# Nanobody design against EutN

The target is the bacterial ethanolamine utilization protein EutN: MILAKVLGPVVATAKHPSFIGRTIYVVQPVDSQKKPTGKSFLALDNVQARKEDLVLVLREGNGCRQILKDDLAPVNALITGIVDQVD

The starting nanobody, numbered sequentially along its chain, is: QVQLVESGGGSVQAGGSLRLSCAASGSTSSIYAMGWFRQAPGKEREGVAALNTDDGDTYYADSVKGRFTVSLDNAKNTVYLQMNSLKPEDTALYYCAAFDRDGTLYLIVESYDYWGQGTQVTVSA

This is the structural model for those sequences.
Amino acid sequence: MILAKVLGPVVATAKHPSFIGRTIYVVQPVDSQKKPTGKSFLALDNVQARKEDLVLVLREGNGCRQILKDDLAPVNALITGIVDQVD
Amino acid sequence: QVQLVESGGGSVQAGGSLRLSCAASGSTSSIYAMGWFRQAPGKEREGVAALNTDDGDTYYADSVKGRFTVSLDNAKNTVYLQMNSLKPEDTALYYCAAFDRDGTLYLIVESYDYWGQGTQVTVSA
Repeated sequence: MILAKVLGPVVATAKHPSFIGRTIYVVQPVDSQKKPTGKSFLALDNVQARKEDLVLVLREGNGCRQILKDDLAPVNALITGIVDQVD
Repeated sequence: QVQLVESGGGSVQAGGSLRLSCAASGSTSSIYAMGWFRQAPGKEREGVAALNTDDGDTYYADSVKGRFTVSLDNAKNTVYLQMNSLKPEDTALYYCAAFDRDGTLYLIVESYDYWGQGTQVTVSA
């Protein structure tokens, strides 16, 4: 799992069934001091995160498909939790 | 920097087959995934198939599943799209695409950083 900041939703029509009913976010990976640690990427929301939330992202495709209960999901990044603070 | 060049497009009758190729050059060792997208006239570009270059896992749009197969030749840095049982609705400009970052969504246009120029596939009734 990695820590990331939600930058905002993708404003595009996703047609794959696995994305229906879920928001696709652009997320910025960060360290524990909220400093950027890599290039931003798309992640599928599973927890109703909002813009500017600090979130936990699973970047393990088999794990994403298990959580989604969707063996065919073309998902390699899933938002699995919202972080209230980082100690 | 990655450059992508598609080839193999053409015209075929319904029920026929074509094989598209996409040769990658430049910083190809950084590529995490490659995929195929298509755009019919007046339509938005849509994901067709994708392949993770590390583990070889593949993903398909529902409309092509069972008919199309994506594969990779690592020695040539070339991805293929074998298209079987072609239908008139498969007529489109087909693009190869790639991205070089860990963890994202496959069949979504916004995930991909590098794009080819496209190759036309036309399927007549």

All structures and outcomes here are computed rather than measured, with each effect drawn from a comparison of predicted interfaces.

Step 1. The changes p.Thr104Gly, p.Tyr106Leu and p.Ile108Val all fall in CDR3. Thr104 hydrogen-bonds to the backbone of target Leu42 and pairs its own backbone with Asn76, Tyr106 lies against target Pro74 and Asn76, and Ile108 meets target Phe19, Ile24 and Leu42. The predicted effect on binding is favorable, and all three are carried forward. Gly104 now pairs backbone to backbone with both Leu42 and Asn76, Leu106 keeps the main-chain bond to Pro74, and Val108 still covers Phe19 and Leu42. Binder Asp102 also gains a salt bridge to target Arg59. Smaller side chains may let the loop settle closer, though we cannot say which change matters.

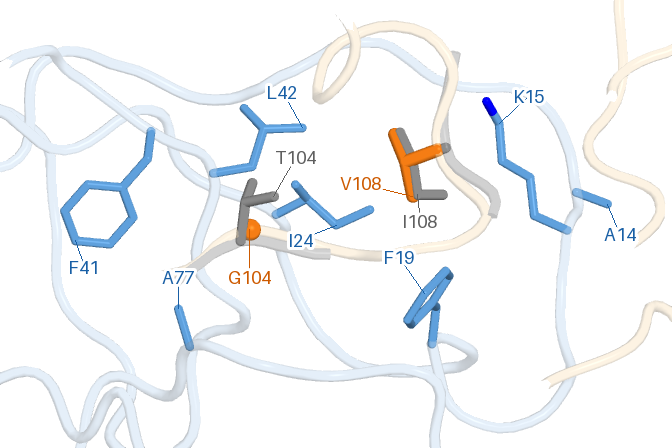
The p.Thr104Gly and p.Ile108Val sites near target Phe19, Ile24 and Leu42, with old side chains gray, new ones orange and target residues blue. Each close-up shows one of several predicted models, with close polar atoms joined by dashes; a bond that most other predictions lack is treated as absent in the text.

Step 2. Next come p.Tyr32Asn in CDR1 and p.Tyr59Leu in CDR2. Tyr32 only grazes target Arg59 and Asn76, while Tyr59 hydrogen-bonds to target Arg65 and rests against it, Leu72, Ala73 and Pro74. In the model, the pair appears to impair binding and is set aside. Asn32 makes no lasting contact, Leu59 reaches only Arg65 and Pro74, and binder Tyr60 loses its backbone bond to target His16. Leucine probably covers this surface less well than a flat ring, but either change could be responsible.

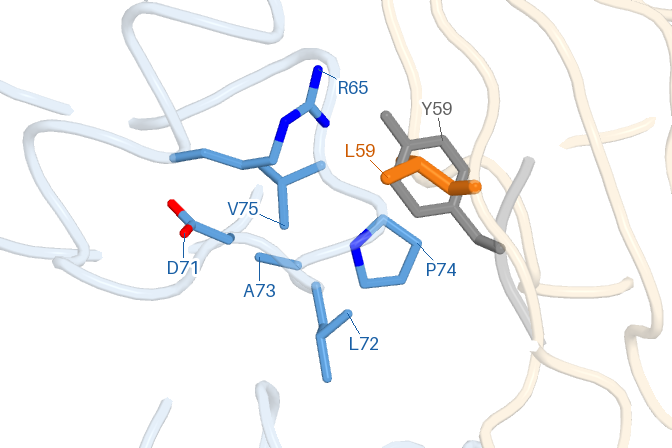
The p.Tyr59Leu site with target Arg65, Leu72, Ala73 and Pro74.

Step 3. In CDR3, p.Val108Gln is combined with p.Ser111Ile. Val108 sits on target Phe19 and Leu42, and Ser111 just brushes Leu42. The variant is predicted to be a far worse binder than the best design so far. It cannot be placed reliably on the target, so there are no new contacts to read. A polar amide on a hydrophobic patch is a plausible cause, although the added bulk at 111 may contribute.

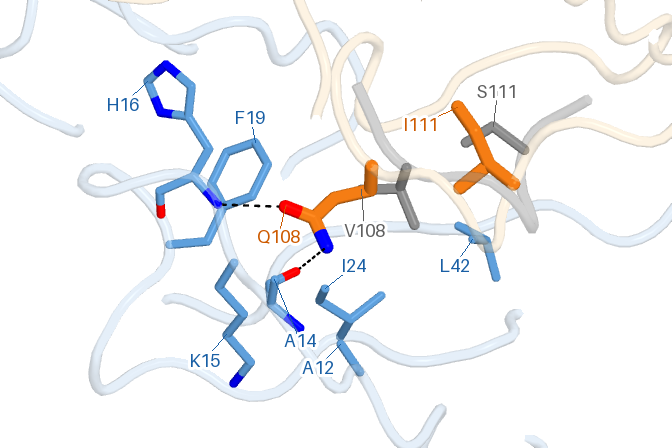
The p.Val108Gln and p.Ser111Ile sites with target Phe19, Ile24 and Leu42.

Step 4. The change p.Asn52Asp puts a charge on a CDR2 residue that hydrogen-bonds to target Asn76. Its predicted affinity comes out about even with the best design so far, and it is not kept. Asp52 makes the same bond, suggesting that amide and carboxylate serve equally here. Binder Asp102 loses its salt bridge to target Arg59, at no evident net cost.

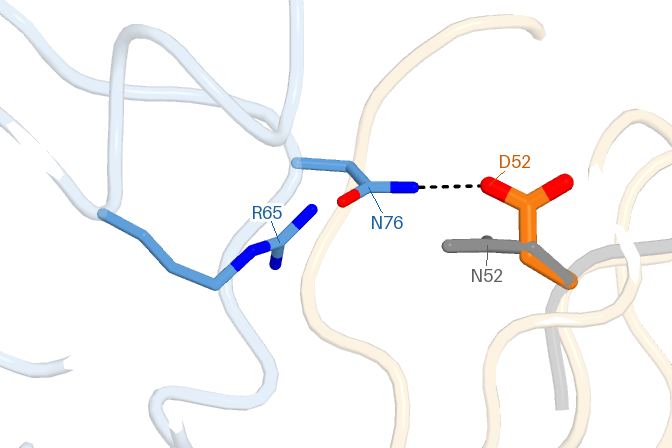
The p.Asn52Asp site with target Arg65 and Asn76.

Step 5. With p.Leu107Lys, a CDR3 leucine lying against target Pro74 becomes long and positively charged. The computed effect is strongly unfavorable, and Leu107 stays. No dependable binding mode emerges. A proline ring offers a nonpolar surface and nothing to compensate a charge, so this modest-looking contact may matter a good deal, or the leucine may help hold the loop in shape.

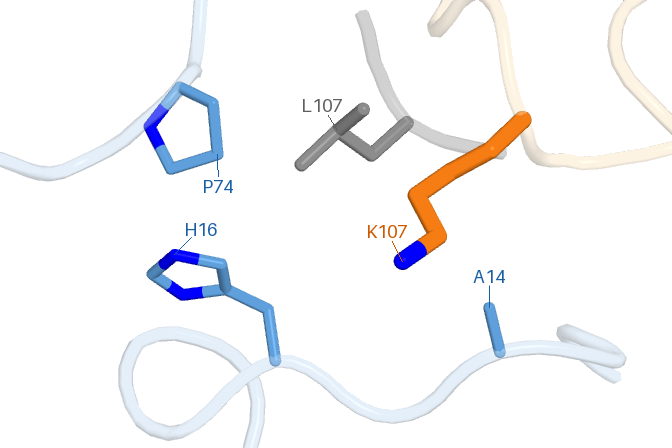
The p.Leu107Lys site with target Ala14, His16 and Pro74.

Step 6. Here p.Arg101Pro and p.Ser111Ala are made together in CDR3. Arg101 lies along target Lys39 and Phe41 and hydrogen-bonds to the backbone of Ser40, despite sharing the charge of Lys39; Ser111 is at the edge of target Leu42. The modeled pair appears to weaken binding severely and is dropped. Ala111 does contact Leu42, but Pro101 gives up the arginine's interactions for a backbone bond to target Arg59. Binder Asp102 no longer rests on Arg59, and binder Tyr60 loses its bond to target His16. The arginine's contacts probably outweigh any repulsion, and proline may distort the loop, though neither change is tested alone.

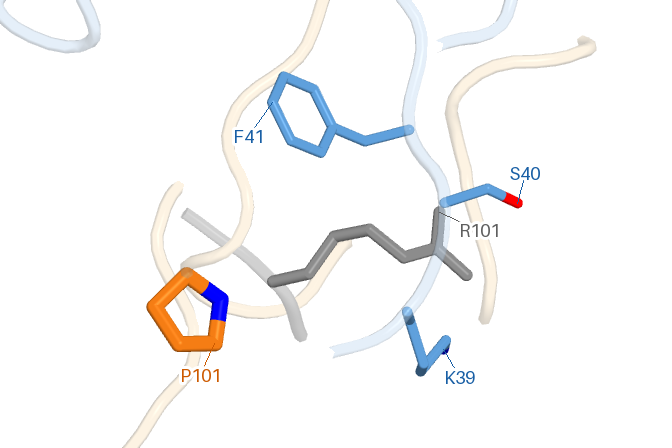
The p.Arg101Pro site with target Lys39, Ser40 and Phe41.

Step 7. The change p.Gly103Phe adds a ring to a CDR3 position that lightly touches target Phe41, Arg59, Asn76 and Ala77. This variant is expected to bind far less well than the best design so far, so the glycine remains. Phe103 reaches target Ile2, Phe41 and Arg59, and binder Tyr59 gains a bond to Asn76, but binder Asp102 loses both its packing and its salt bridge with Arg59. The ring seems to compete with its neighbor for that arginine, and the loop may also need glycine's backbone freedom. New contacts can evidently come with a poorer prediction.

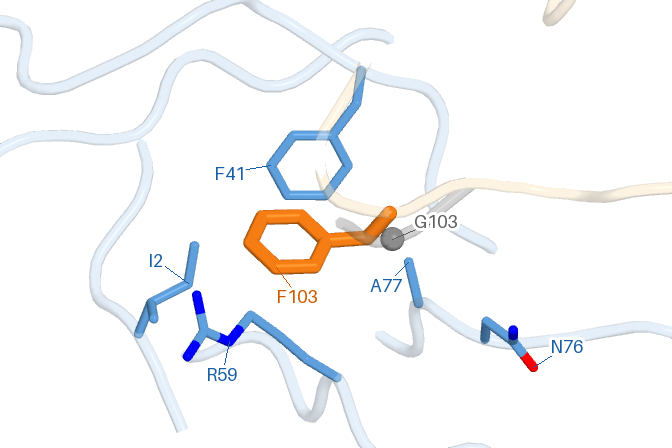
The p.Gly103Phe site with target Ile2, Phe41 and Arg59.

Step 8. Now p.Asn52Tyr in CDR2 accompanies p.Leu105Trp in CDR3. Asn52 bonds to target Asn76, and Leu105 nestles among target Phe19, Ile24, Leu42 and Val75. Predicted affinity falls far behind the best design so far, and both changes are discarded. The model finds no convincing way to dock the variant. Tryptophan may be too large for the hollow that leucine occupies, but the tyrosine could interfere as well.

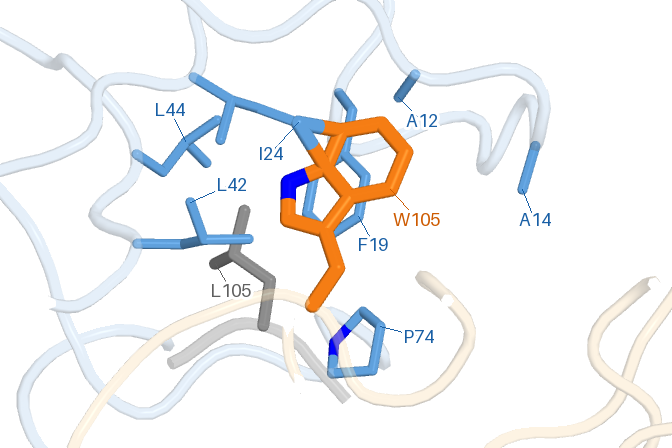
The p.Leu105Trp site with target Phe19, Ile24, Leu42 and Leu44.

Step 9. On its own, p.Leu105Tyr replaces the same leucine amid target Phe19, Ile24, Leu42 and Val75. The prediction is strongly unfavorable, and the leucine is retained. Again the placement is too uncertain to assign contacts. Position 105 alone is therefore enough to upset the modeled interface, perhaps through the rigid ring, perhaps through a hydroxyl in nonpolar surroundings.

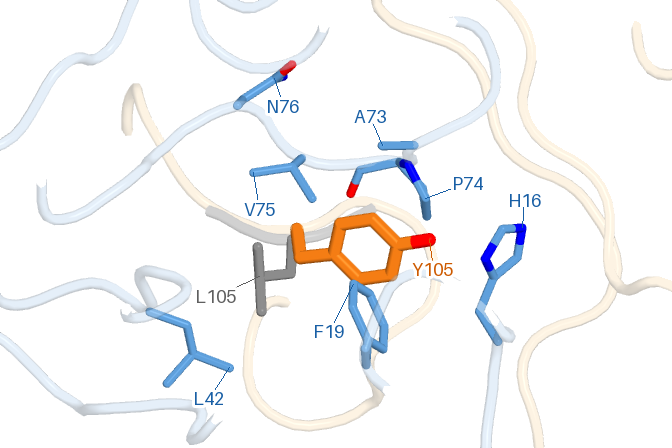
The p.Leu105Tyr variant laid onto the earlier design's pose, with target Phe19, Leu42 and Val75.

Step 10. This step pairs p.Tyr32Ile in CDR1 with p.Gly104Ala in CDR3. Tyr32 skims target Arg59 and Asn76, while Gly104 makes main-chain bonds to target Leu42 and Asn76. As modeled, the changes appear to impair binding greatly, and neither is kept. Ile32 has no stable partner, and Ala104 holds Asn76 but loses Leu42. Even a methyl group may disturb this close backbone approach, although losing the Tyr32 ring could also account for the result.

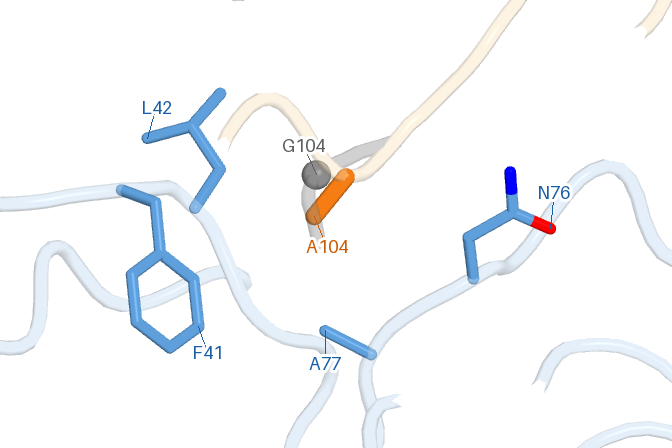
The p.Gly104Ala site with target Phe41, Leu42, Asn76 and Ala77.

Step 11. In CDR2, p.Asn52Asp returns alongside p.Tyr59Phe. Asn52 bonds to target Asn76; Tyr59 bonds to target Arg65 and covers it, Leu72, Ala73 and Pro74. The variant is predicted to be a better binder than the best design so far, and both changes are carried forward. Asp52 preserves its bond, and Phe59 keeps the ring contacts without the hydrogen bond. Since Asp52 alone made little difference in step 4, the gain probably comes from Phe59 or from the combination. This largely nonpolar surface seems to need the ring more than the hydroxyl.

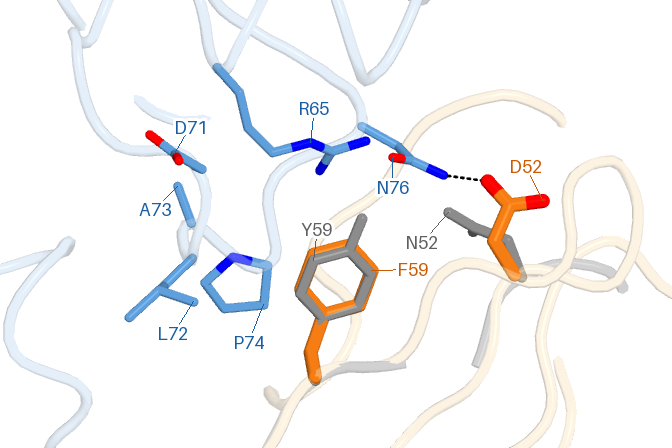
The p.Tyr59Phe and p.Asn52Asp sites with target Arg65, Leu72, Ala73, Pro74 and Asn76.

Step 12. The change p.Gly104Trp places the largest side chain where the CDR3 backbone now bonds to target Leu42, Asn76 and Ala77. Computed affinity comes out far behind the best design so far, and Gly104 stays. Trp104 lies against target Arg59, Asn76 and Ala77 but keeps only the main-chain bond to Asn76. Binder Asp100 loses its salt bridge to target Lys39, and binder Arg101 lets go of Ser40 and Phe41. Accommodating the indole apparently displaces the preceding stretch of loop.

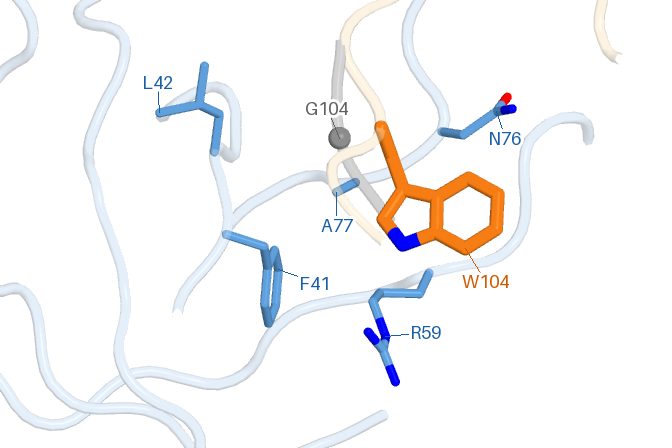
The p.Gly104Trp site with target Leu42, Arg59, Asn76 and Ala77.

Step 13. With p.Asp52Thr, the CDR2 residue bonded to target Asn76 becomes neutral and branched. The predicted effect is favorable, and Thr52 is carried forward. The threonine hardly reaches Asn76, but binder Tyr32 now hydrogen-bonds to it, and binder Leu106 gains contact with target Val75. Meanwhile Phe59 loses target Leu72, and Gly104 loses its bond to target Leu42. The benefit may be indirect, with threonine letting its neighbors settle around Asn76, though these mixed contacts do not fully explain it.

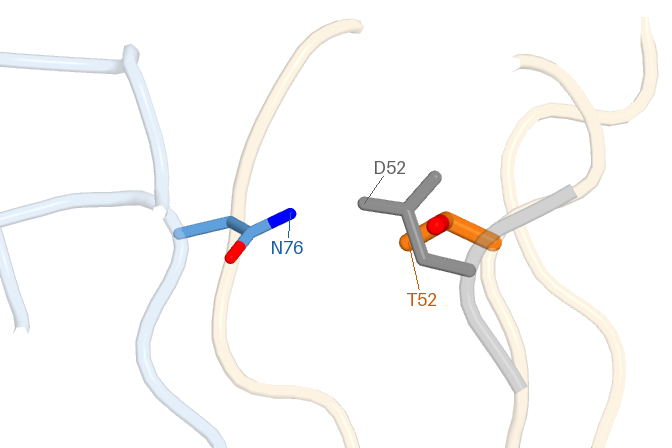
The p.Asp52Thr site with target Asn76.

Step 14. The change p.Leu105Phe introduces a wholly nonpolar ring where the CDR3 leucine meets target Phe19, Ile24, Leu42, Ala43 and Val75. In the model it appears to impair binding severely, and it is rejected. No trustworthy complex is obtained. Since phenylalanine fares like tyrosine, the hydroxyl alone cannot explain step 9. The hollow more likely selects for leucine's size and branched shape.

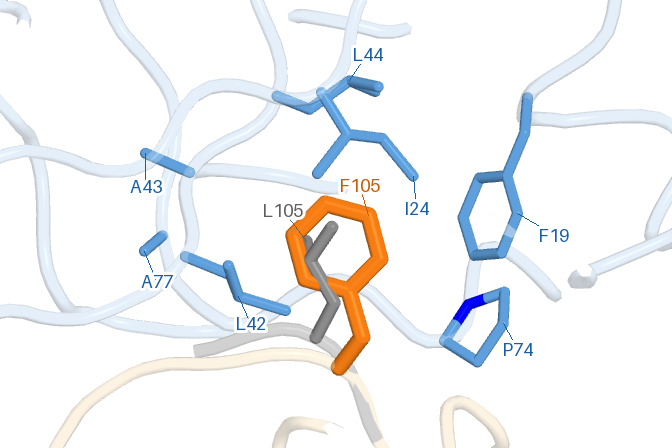
The p.Leu105Phe site with target Phe19, Ile24, Leu42 and Ala43.

Step 15. In CDR2, p.Asp57Asn removes the charge from a residue that forms a salt bridge with target Arg65. The variant is predicted to bind about as well as the best design so far, which keeps Asp57. Asn57 makes only glancing contact with target Asn62 and Arg65. The salt bridge thus seems to add little, as is common where water competes for both charges.

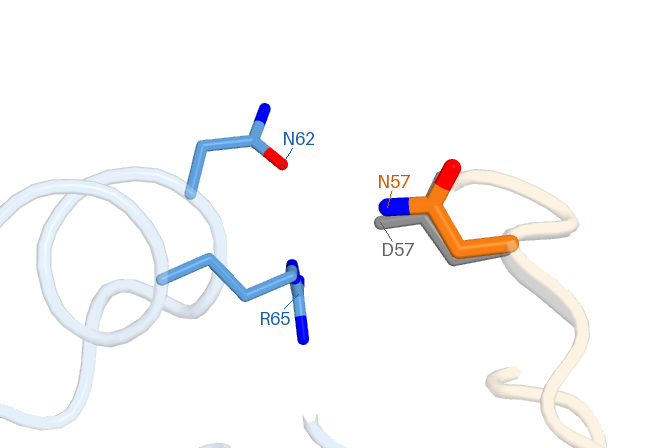
The p.Asp57Asn site with target Asn62 and Arg65.

Step 16. The changes p.Gly103Gln, p.Gly104Leu and p.Val109Tyr all enlarge CDR3 residues. Gly103 is loosely bordered by target Phe41, Arg59, Asn76 and Ala77, Gly104 pairs with the backbone of Asn76 and Ala77, and Val109 grazes target Thr13. Predicted affinity comes out behind the best design so far, and none is kept. Gln103 contacts Phe41 and Arg59, Leu104 holds only Asn76, and Tyr109 finds no steady partner. Binder Arg101 gains a bond to the backbone of target Lys39 but leaves Phe41, Asp102 loses its backbone bond to Arg59, and Leu106 leaves Val75. Replacing the glycines probably shifts the loop, yet the loss is milder than in step 10, so bulk at 104 is not the whole story.

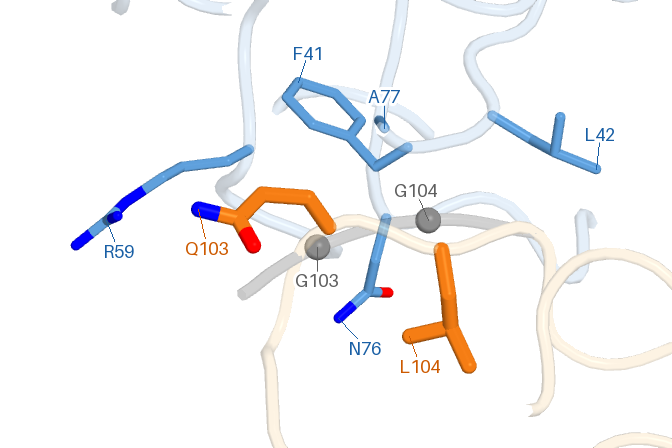
The p.Gly104Leu and p.Gly103Gln sites with target Phe41, Arg59, Asn76 and Ala77.

Step 17. The change p.Glu110Arg reverses the charge of a CDR3 residue resting on target Val10. It has essentially no predicted effect, and Glu110 remains. Arg110 touches Val10 and also target Leu42. Both partners are nonpolar, so the contact presumably relies on the aliphatic stem, which either residue supplies.

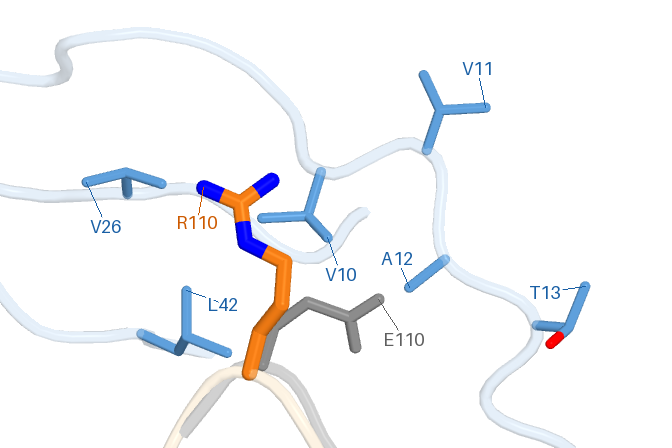
The p.Glu110Arg site with target Val10 and Leu42.

Step 18. Here p.Gly104Asp joins p.Leu106Tyr, which restores the starting residue at that CDR3 position. Gly104 pairs with target Asn76 and Ala77; Leu106 bonds to the backbone of target Pro74 and lies along Pro74, Val75 and Asn76. The modeled pair appears to weaken binding greatly and is not adopted. Asp104 bonds to the backbone of target Leu42 and keeps Asn76 but loses Ala77, while Tyr106 gains a bond to Asn76 and leaves Val75. Binder Arg101, Leu105 and Val108 lose target Ser40, Ala43 and Leu42, respectively. A carboxylate in this close-fitting spot may unseat the loop, though the tyrosine's share is unknown.

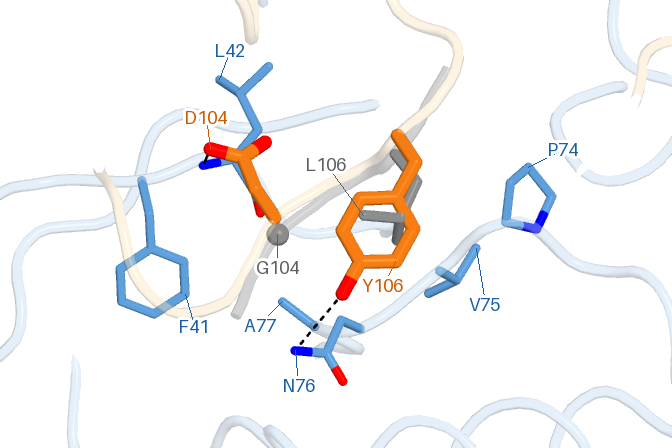
The p.Gly104Asp and p.Leu106Tyr sites with target Leu42, Pro74, Val75 and Asn76.

The best design overall comes from step 13 and carries p.Asn52Thr, p.Tyr59Phe, p.Thr104Gly, p.Tyr106Leu and p.Ile108Val. It has a confidently modeled interface and is predicted to bind far better than the starting nanobody.

Its sequence is: QVQLVESGGGSVQAGGSLRLSCAASGSTSSIYAMGWFRQAPGKEREGVAALTTDDGDTFYADSVKGRFTVSLDNAKNTVYLQMNSLKPEDTALYYCAAFDRDGGLLLVVESYDYWGQGTQVTVSA

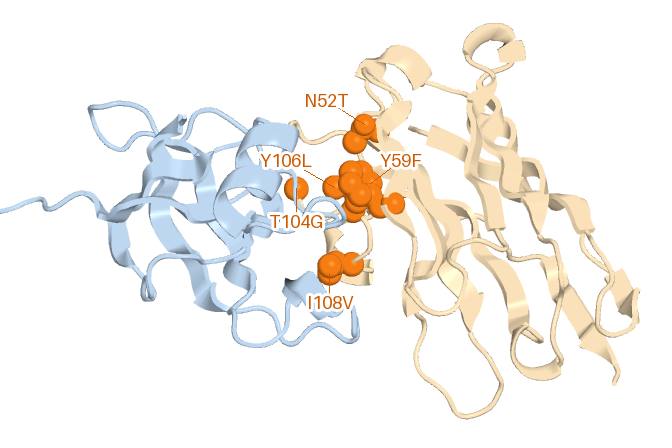
The whole final complex, with the target pale blue, the binder pale orange and side chains that differ from the start as orange spheres.

What the predictions favor against EutN is a close-fitting CDR3 with compact hydrophobic side chains. Binder Leu105 fills the hollow formed by target Phe19, Ile24, Leu42, Ala43 and Val75, with Val108 beside it and Leu106 and Leu107 against target Pro74. Glycines are preferred at 103 and 104, where the main chain approaches target Asn76 and Ala77. Just before them, binder Asp100, Arg101 and Asp102 engage target Lys39, Phe41 and Arg59. Outside CDR3, the models favor phenylalanine at 59 over target Arg65, Ala73 and Pro74, and threonine at 52 with Tyr32 bonding to target Asn76. Charge seems to matter little at binder positions 57 and 110.

The clearest things to avoid are aromatic rings at 103, 104 or 105 and lysine at 107. Proline at 101, glutamine at 108 and the loss of Tyr32 are also suspect, though each is seen only with another change. Across these predictions, preserving the fit of the loop counts for more than adding contacts.